User: I have two chains, each numbered from 1 in its own sequence.
Target, a bacterial DUF309 domain-containing protein: MADYDPRYLAGVRLFNEEAFFEAHEVWEGLWLETSGEAKRFYQGLIQAAVCLLHLSNRNYRGAARLYHSARQYMQAYGRHYLGLDIEEFWRKMEATCRPYLESKQPPAEEPAVYPQISLHPEPVSWPAPETFLPGEEES
Starting binder, a 70-residue minibinder: MSEEEFLEFLAEQGFLPGDVVGLSPEDQERVRRHLRRRFREEFPDRSDEEFDRIYRDAMREAAEALAREQ

Modelled complex:
């Protein structure tokens, strides 16, 4: 019996592997099929992943915009939602992003640490993420 | 499709042109292919050519705007 939607978990795995483009793809698939309360929460997670994609590409303007937007979407859900401590998540996001987003002279190196998501209660099992990624591109 | 509708679609995907222009060429192409697929799925009565045209114009405008800021 699954504790969480498998696509939610697959996205968390990809996010924790720093595969941010892929994490956004999986969570977007989930978001598209969600019509209830969780839809905007997934939108916030998607934007957080894209924020970190921009950050990793040194696109700090894009990262900053998505950082603030994602935080607003997720703050609407209080401190805990779908096993995520949202306050802890945003402390980690801030720690990673602040040196780059609040500086005229951001560090030359990539961030040493990207946020890691832990879910509580822990999932019973974790799915293989590739199951939920889009197929190969069209020829 | 209006520019406003298209930009809203892009915003929901998290890939506004002003943000995408800052990505590597490789990632820009990954984003373009992704958005093209999503556009086809969300607006099945619209053509791929319509997406290609509107997206190209939006990206050109974003690139020009970025150049003016520098």
């Amino acid at each position: 019996m699954a504790d969480y939607d498998p696509r939610y978990l697959a996205g968390v795995r990809l996010f924790n592997e720093e595969a941010f483009f892929e994490a956004h793809e999986v969570w977007e698939g989930l978001w598209l099929e969600t019509s209830g309360e969780a839809k905007r929460f997934y939108q916030g997670l998607i934007q957080a992943a894209v924020c970190l994609l921009h950050l990793s590409n040194r696109n700090y303007r894009g990262a900053a915009r998505l950082y603030h937007s994602a935080r607003q979407y997720m703050q609407a859900y209080g401190r805990h939602y779908l096993g995520l401590d949202i306050e802890e998540f945003w402390r980690k996001m801030e720690a990673t992003c602040r040196p780059y987003l609040e500086s005229k002279q951001p560090p030359a190196e990539e961030p040493a640490v990207y946020p890691q998501i832990s879910l509580h209660p822990e999932p019973v099992s974790w799915p293989a993420p590739e199951t939920f990624l889009p197929g190969e591109e069209e020829s | 499709m209006s520019e406003e509708e298209f930009l809203e679609f892009l915003a929901e995907q998290g890939f506004l042109p002003g943000d995408v222009v800052g990505l590597s060429p490789e990632d820009q192409e990954r984003v373009r292919r992704h958005l093209r697929r999503r556009f086809r799925e969300e607006f099945p009565d619209r053509s791929d050519e319509e997406f290609d045209r509107i997206y190209r114009d939006a990206m050109r405008e974003a690139a020009e705007a970025l150049a003016r800021e520098q």
Where on the target does the binder sit?

Reply: In the model, it covers a mostly helical surface. The target offers greasy and aromatic residues there (F21, W31, L32, V50, L53), acids (E22, E25, E28), a polar patch (H54, N57, N59) beside the basic R61 and R65, and a loop near its end with P134 and E137. The binder's helix 3 sends R30, R33, H34, R37 and R38 toward the greasy and acidic part, while F15, D19, L23, S24 and D27 face the rest. The binding changes we discuss come from a computational model that scores predicted interfaces, and the structures are predicted too; nothing here is measured.

User: The first mutant carries D19E, G22V and L23R. D19 makes a backbone hydrogen bond to target N59, packs against G62 and forms a salt bridge with R65. G22 only grazes N57 and N59, and L23 packs against H54 and N57. Could you give me your best estimate of whether this trio strengthens, weakens or preserves binding to the target?

Reply: Weakens, by this estimate, so the starting design remains the best design so far. The model can't place the mutant confidently, which leaves no new contacts to read. All three new side chains are bulkier than the old ones, so crowding is a possible reason, but the trio doesn't show which change matters.

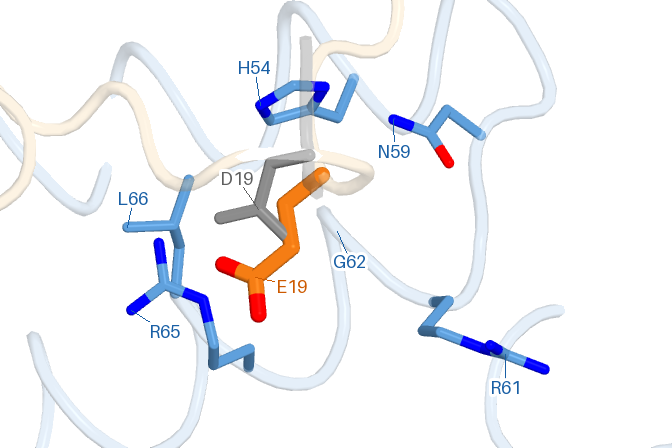
D19E in close-up, with the old side chain gray, the new one orange and target residues, including N59, G62 and R65, in blue. These views use one predicted model apiece and draw its polar contacts as dashes; the text goes by what most predictions agree on, which may be fewer bonds.

User: Next is D27K with R30F. D27 hydrogen-bonds to target N57; R30 packs on F21 and forms a salt bridge with E22. Classify the D27K, R30F variant as affinity-enhancing, affinity-reducing, or neutral toward the target.

Reply: Affinity-reducing, and strongly so in the prediction. The best design so far is unchanged. Again the pose is too uncertain to give contacts. F30 has no charge to pair with E22, which may be part of the problem, but the two changes aren't separated here.

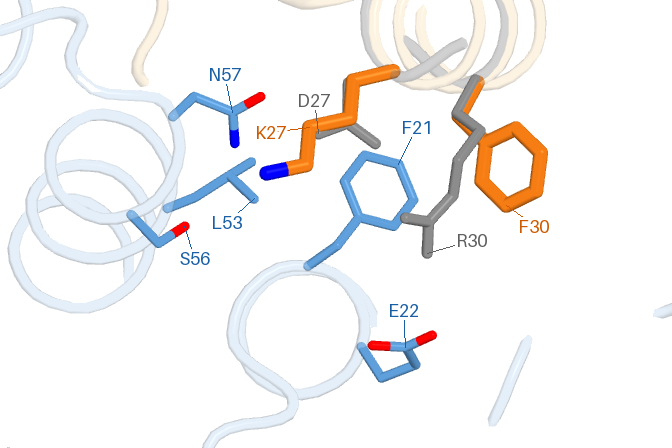
D27K and R30F in close-up, with target F21, E22 and N57.

User: Now a single change, L16M. L16 sits in a loop and packs on target R65. Before I put L16M on the order sheet, tell me: does it hurt binding to the target?

Reply: No, it's essentially neutral by prediction, and the best design so far stays as it is. M16 makes only light contact with R65. Both side chains are nonpolar and similar in size, which probably explains why little changes.

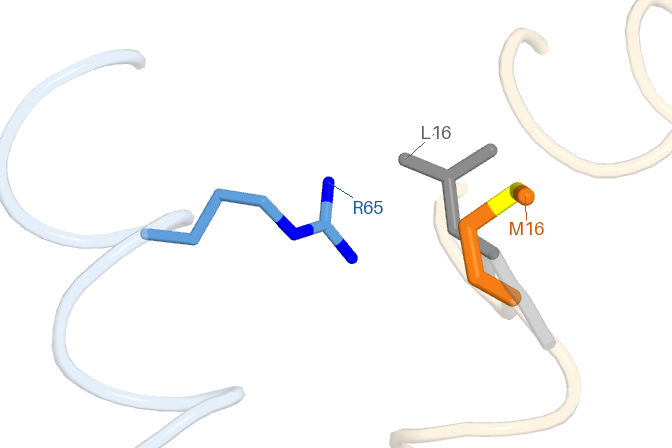
L16M in close-up, with target R65.

User: At the far end of the binder, in helix 4, E69 forms a salt bridge with target R61. Is the E69D variant going to bind the target worse?

Reply: No, about equally, according to the model, so the best design so far is kept. D69 has the same charge on a shorter side chain and makes no steady contact with the target. The salt bridge to R61 therefore seems to add little to the predicted binding.

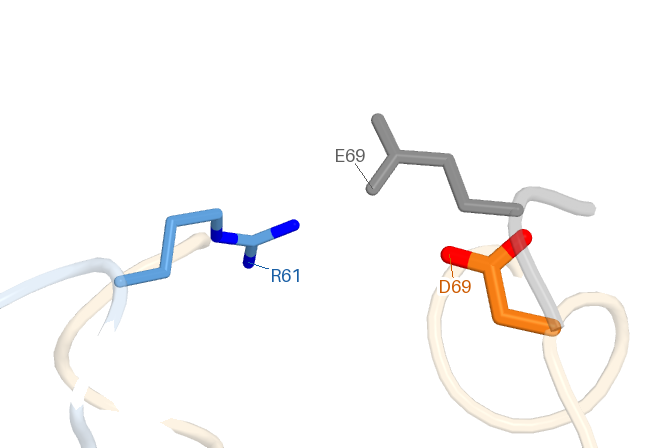
E69D in close-up, with target R61.

User: The next mutant combines D19S, L23I and R30E. D19 holds N59, G62 and R65 as before, L23 packs on H54 and N57, and R30 has F21 and E22. Judge this variant: does binding to the target drop?

Reply: Yes, it's predicted to drop, and the best design so far stands. There is no reliable pose to compare. E30 would put a negative charge near the target's own E22, a likely source of repulsion, though D19S and L23I could contribute as well.

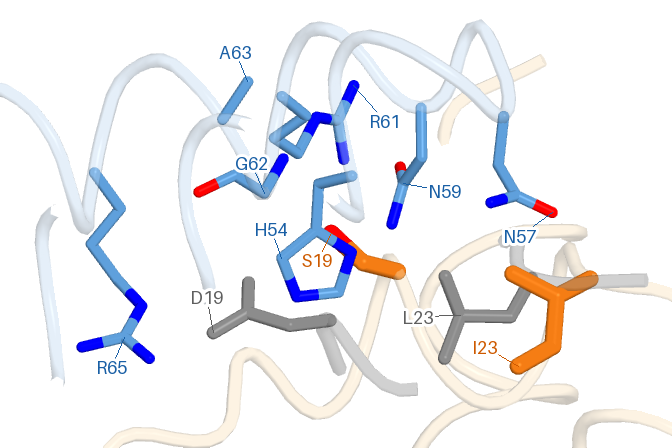
D19S and L23I in close-up, with target H54, N57, N59 and R65.

User: Here G14R comes with L23N. G14 merely brushes target V50, H54 and L66, and L23 packs on H54 and N57. Explain whether the G14R, L23N variant gains or loses affinity for the target compared with the best design so far.

Reply: It gains predicted affinity, by a large margin, and becomes the best design so far. R14 forms a salt bridge with E28, packs on W31 and I46, and hydrogen-bonds to Q43. N23 hydrogen-bonds to H54 and N59 and still packs on N57. Glycine had no side chain to offer, and asparagine suits polar neighbors better than leucine does, so both changes plausibly help; their shares are unknown.

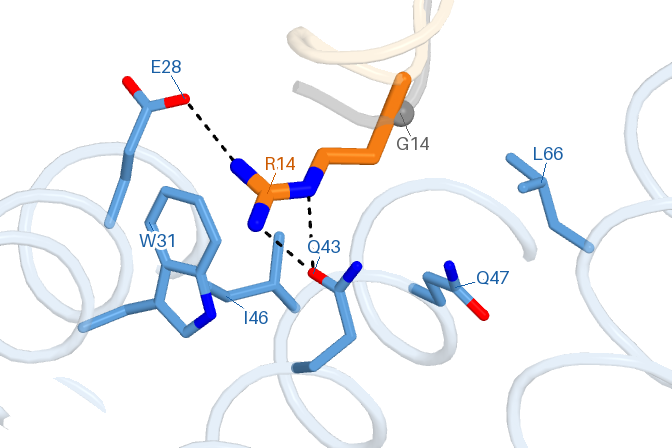
G14R in close-up, with target E28, W31, Q43 and I46.

User: Starting from that design, take V31T. V31 is in helix 3 and lies at the edge of target F21, hardly in contact. Could you give me your best estimate of whether V31T strengthens, weakens or preserves binding to the target?

Reply: Strengthens, by this estimate, and it's carried forward. T31 touches F21 as lightly as valine did. The one recorded difference is elsewhere: the binder's E12 now packs on W31. That isn't enough to explain the gain with any confidence.

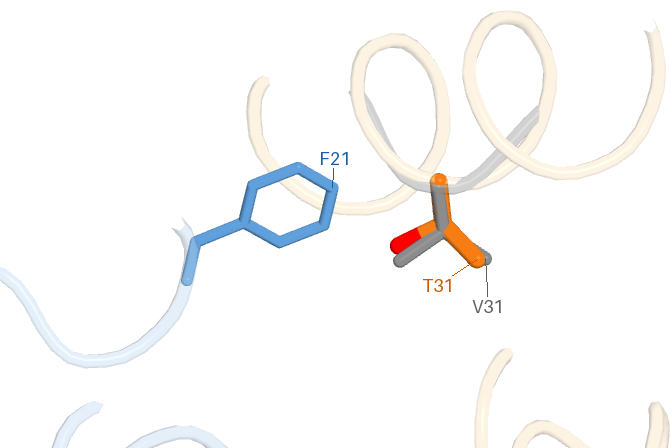
V31T in close-up, with target F21.

User: D52 is in helix 4 and has no steady contact with the target. Classify the D52E variant as affinity-enhancing, affinity-reducing, or neutral toward the target.

Reply: Affinity-reducing, by prediction, so the design with T31 stays the best so far. E52 doesn't reach the target either. Elsewhere, R14 loses its salt bridge with E28 and its hydrogen bond to Q43, and D27 no longer packs on N57, while L16 gains packing on R65. The losses fit the drop, but why a change at 52 would cause them isn't clear.

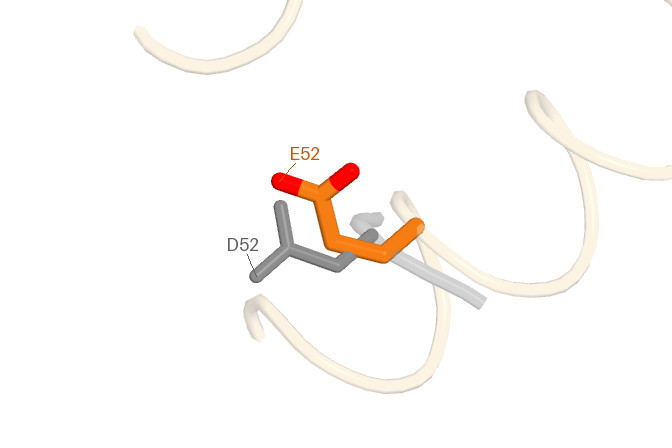
D52E in close-up, with no target residue near enough to show.

User: R30F now comes by itself. R30 still packs on target F21 and pairs with E22. Before I put R30F on the order sheet, tell me: does it hurt binding to the target?

Reply: Yes, predicted binding suffers badly, and the best design so far is retained. The mutant has no dependable pose. With nothing else altered, the loss traces to this position. Phenylalanine is greasy enough for F21 but can't form a salt bridge with E22, which is the likely reason.

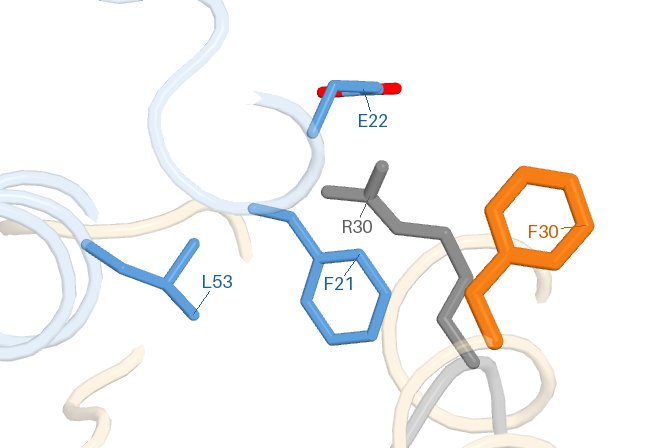
R30F in close-up, with target F21 and E22.

User: The next mutant has E12I and F15L. E12 packs on target W31, and F15 packs on H24, V50 and L53. Is the E12I, F15L variant going to bind the target worse?

Reply: Yes, much worse in the prediction, and neither change is kept. I12 packs on W31 and Q43, and the binder's F9 moves onto W31 too. L15 keeps H24 and V50 but loses L53, while R14 gives up E28, W31 and Q43. Leucine has no aromatic ring to offer at 15, which may matter, but this pair can't tell us how much.

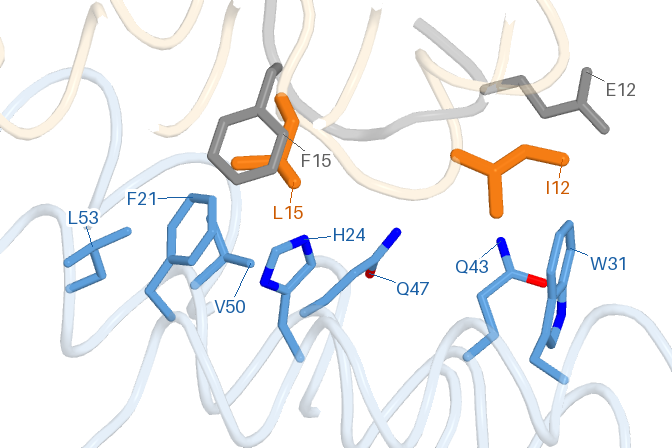
F15L and E12I in close-up, with target H24, W31, Q43, V50 and L53.

User: Now E12R, Q13A and D52E together. E12 packs on target W31, Q13 just grazes E28, and D52 touches nothing steadily. Judge this variant: does binding to the target drop?

Reply: No, it's predicted to climb, and the mutant becomes the best design so far. R12 only skims W31, A13 stays at the edge of E28, and E52 remains out of contact, while the binder's R38 now packs on E28. Replacing E12 removes a negative charge from a region that contains the target's E28, which may help. D52E looked harmful alone, so it's an unlikely source of the gain, but the trio isn't separated.

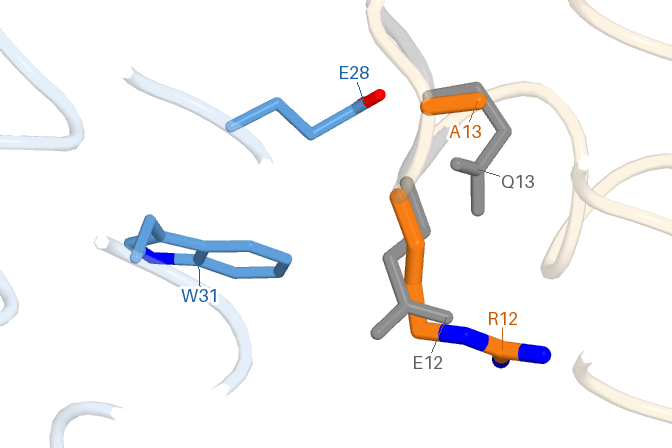
E12R and Q13A in close-up, with target E28 and W31.

User: Then S2D, F15L and N23L. S2 has no steady target contact. F15 packs on F21, H24, V50 and L53, and N23 hydrogen-bonds to H54 and N59 while packing on N57. Explain whether this variant gains or loses affinity for the target compared with the best design so far.

Reply: It loses a great deal of predicted affinity, so the best design so far doesn't change. D2 is still out of contact, L15 is left with faint touches on H24 and V50, and L23 packs on H54 and N57 without hydrogen bonds. The binder's R33 also comes away from E137. Leucine's side chain can't hydrogen-bond, a probable cost at 23, but the loss can't be divided among the changes.

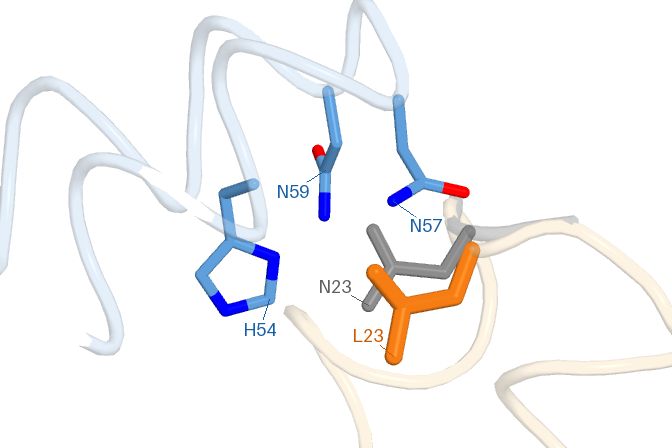
N23L in close-up, with target H54, N57 and N59.

User: This one pairs R30A with L66R, both on the binder. R30 has target F21 and E22; L66 barely meets R61. Could you give me your best estimate of whether R30A, L66R strengthens, weakens or preserves binding to the target?

Reply: Weakens, by this estimate, and severely; the best design so far holds its place. No trustworthy pose comes out. Alanine is too small and uncharged to replace arginine's contacts with F21 and E22, which probably accounts for part of the loss. L66R may add to it.

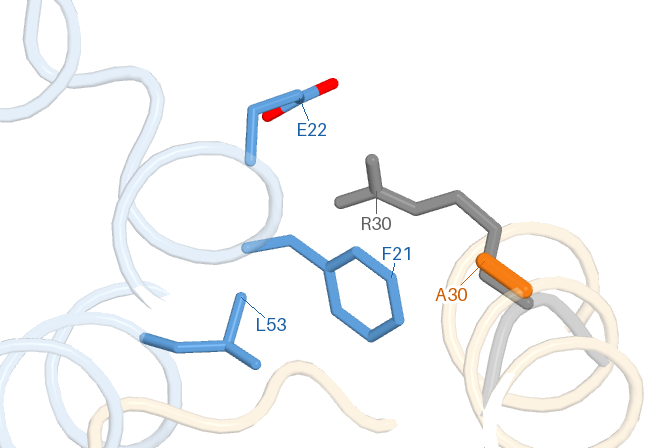
R30A in close-up, with target F21 and E22.

User: Next, R12Y, A13K and R33Q. R12 skims target W31, A13 lies at the edge of E28, and R33 packs on E137. Classify this variant as affinity-enhancing, affinity-reducing, or neutral toward the target.

Reply: Affinity-reducing, with a large predicted loss, so none of the three is adopted. Y12 does pack on W31, and K13 does form a salt bridge with E28. But Q33 has no steady contact, and the binder's R36 loses its hydrogen bond to the backbone of E138. Glutamine lacks the charge to attract E137, so the weakened hold on this loop may outweigh the new contacts.

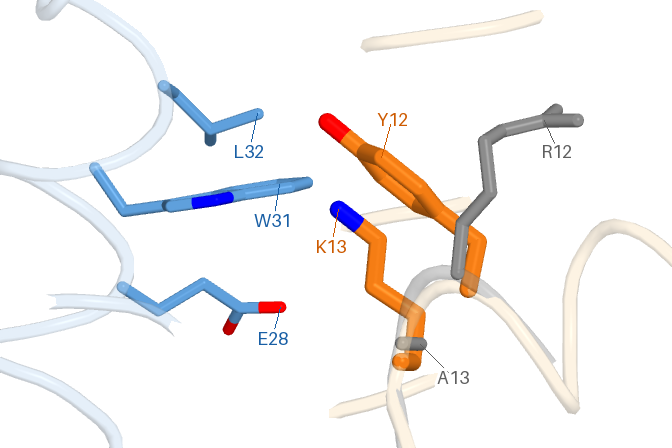
R12Y and A13K in close-up, with target E28 and W31.

User: Back to position 16, where L16 now touches target R65 only lightly. Before I put L16Q on the order sheet, tell me: does it hurt binding to the target?

Reply: Yes, predicted binding suffers, by a large margin, and leucine stays. Q16 touches R65 just as lightly, so the local contact doesn't explain the result. Farther off, R36 loses its salt bridge with E137 and its hydrogen bond to the backbone of E138. Methionine was tolerated here, so the position may simply need a nonpolar side chain.

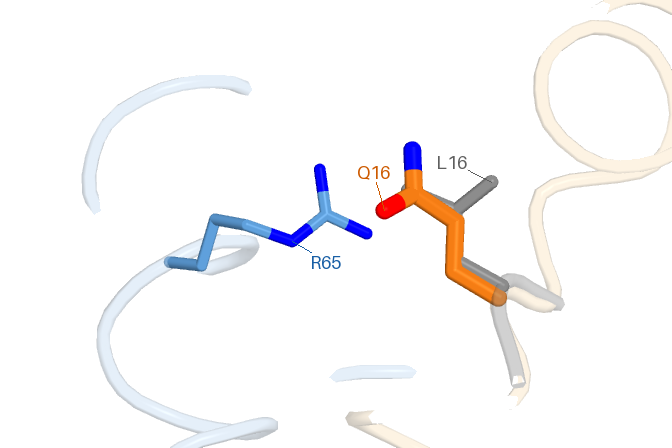
L16Q in close-up, with target R65.

User: Another single change is R30W, at the arginine that packs on target F21 and pairs with E22. Is the R30W variant going to bind the target worse?

Reply: Yes, far worse by prediction, and R30 is kept. The model loses confidence in where the mutant sits. Tryptophan is large and aromatic but carries no charge for E22, which is the likeliest shortcoming.

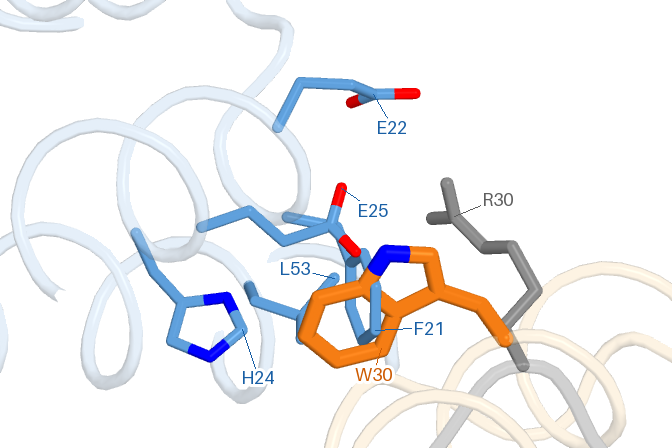
R30W in close-up, with target F21, E22 and E25.

User: F15A comes with D19S. F15 packs on target F21, H24, V50 and L53; D19 has its backbone hydrogen bond to N59, its packing on G62 and its salt bridge with R65. Judge the F15A, D19S variant: does binding to the target drop?

Reply: Yes, it drops steeply in the prediction, and the best design so far is untouched. No pose is solid enough to describe. Alanine is far smaller than phenylalanine and serine has no charge for R65, so either change could be costly; the pair doesn't say which dominates.

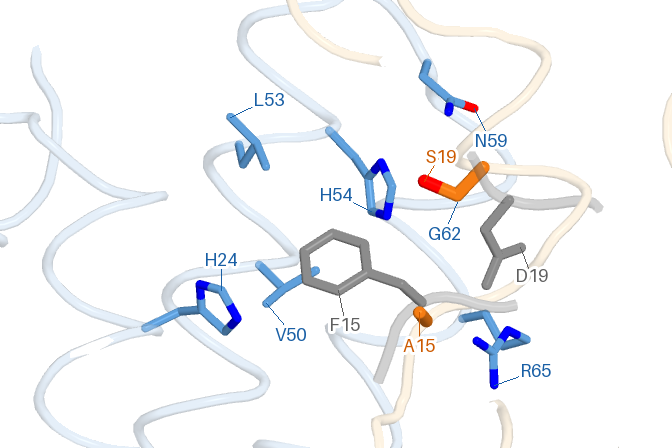
D19S and F15A in close-up, with target H24, V50, L53, N59 and R65.

User: And R37L? R37 forms a salt bridge with target E25 and packs on P134. Explain whether the R37L variant gains or loses affinity for the target compared with the best design so far.

Reply: It loses affinity, heavily, by prediction, so R37 stays. L37 has no steady contact with the target. R14 also leaves W31, R33 loses its packing on E137, and R36 loses its salt bridge there. Leucine can't pair with E25, the most likely root of the loss.

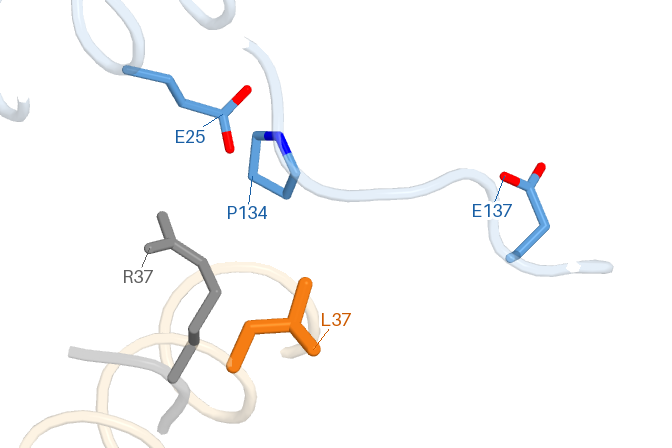
R37L in close-up, with target E25, P134 and E137.

User: So which design comes out on top?

Reply: The mutant that added E12R, Q13A and D52E to the earlier G14R, L23N and V31T. It's predicted to bind far better than the starting design, though whether it binds at all is unknown.
Best design overall: MSEEEFLEFLARARFLPGDVVGNSPEDQERTRRHLRRRFREEFPDRSDEEFERIYRDAMREAAEALAREQ

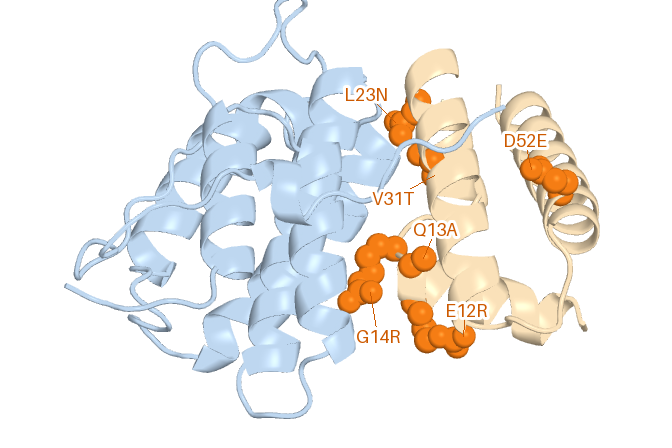
The whole final complex, target pale blue and binder pale orange, with the side chains that differ from the start as orange spheres.

User: What does this target want from a binder?

Reply: The predictions favor arginines along helix 3, facing the target's acids. R30 is the clearest case: phenylalanine or tryptophan alone brings a large predicted loss, and alanine and glutamate fare badly in combinations. R37 also needs its positive charge, to meet E25. R33 and R36 hold the loop around E137, though R33 was changed only in company.

Next to them, position 15 appears to want a large aromatic side chain against F21, H24, V50 and L53; leucine and alanine both appear only in losing combinations. D19 looks best left as aspartate, facing R65, with the same caution about combinations. Position 23 seems to suit a small polar residue such as asparagine, near H54, N57 and N59. Position 14 appears to favor a long, basic side chain that can lie on W31 and I46. Position 16 should stay nonpolar.

What to avoid is trading those arginines for uncharged or acidic residues, or judging a change by one new contact: Y12 and K13 both gained contacts in a mutant predicted to be much weaker. E69 tolerates a shorter acid, and the effects at positions 31 and 52 remain unexplained.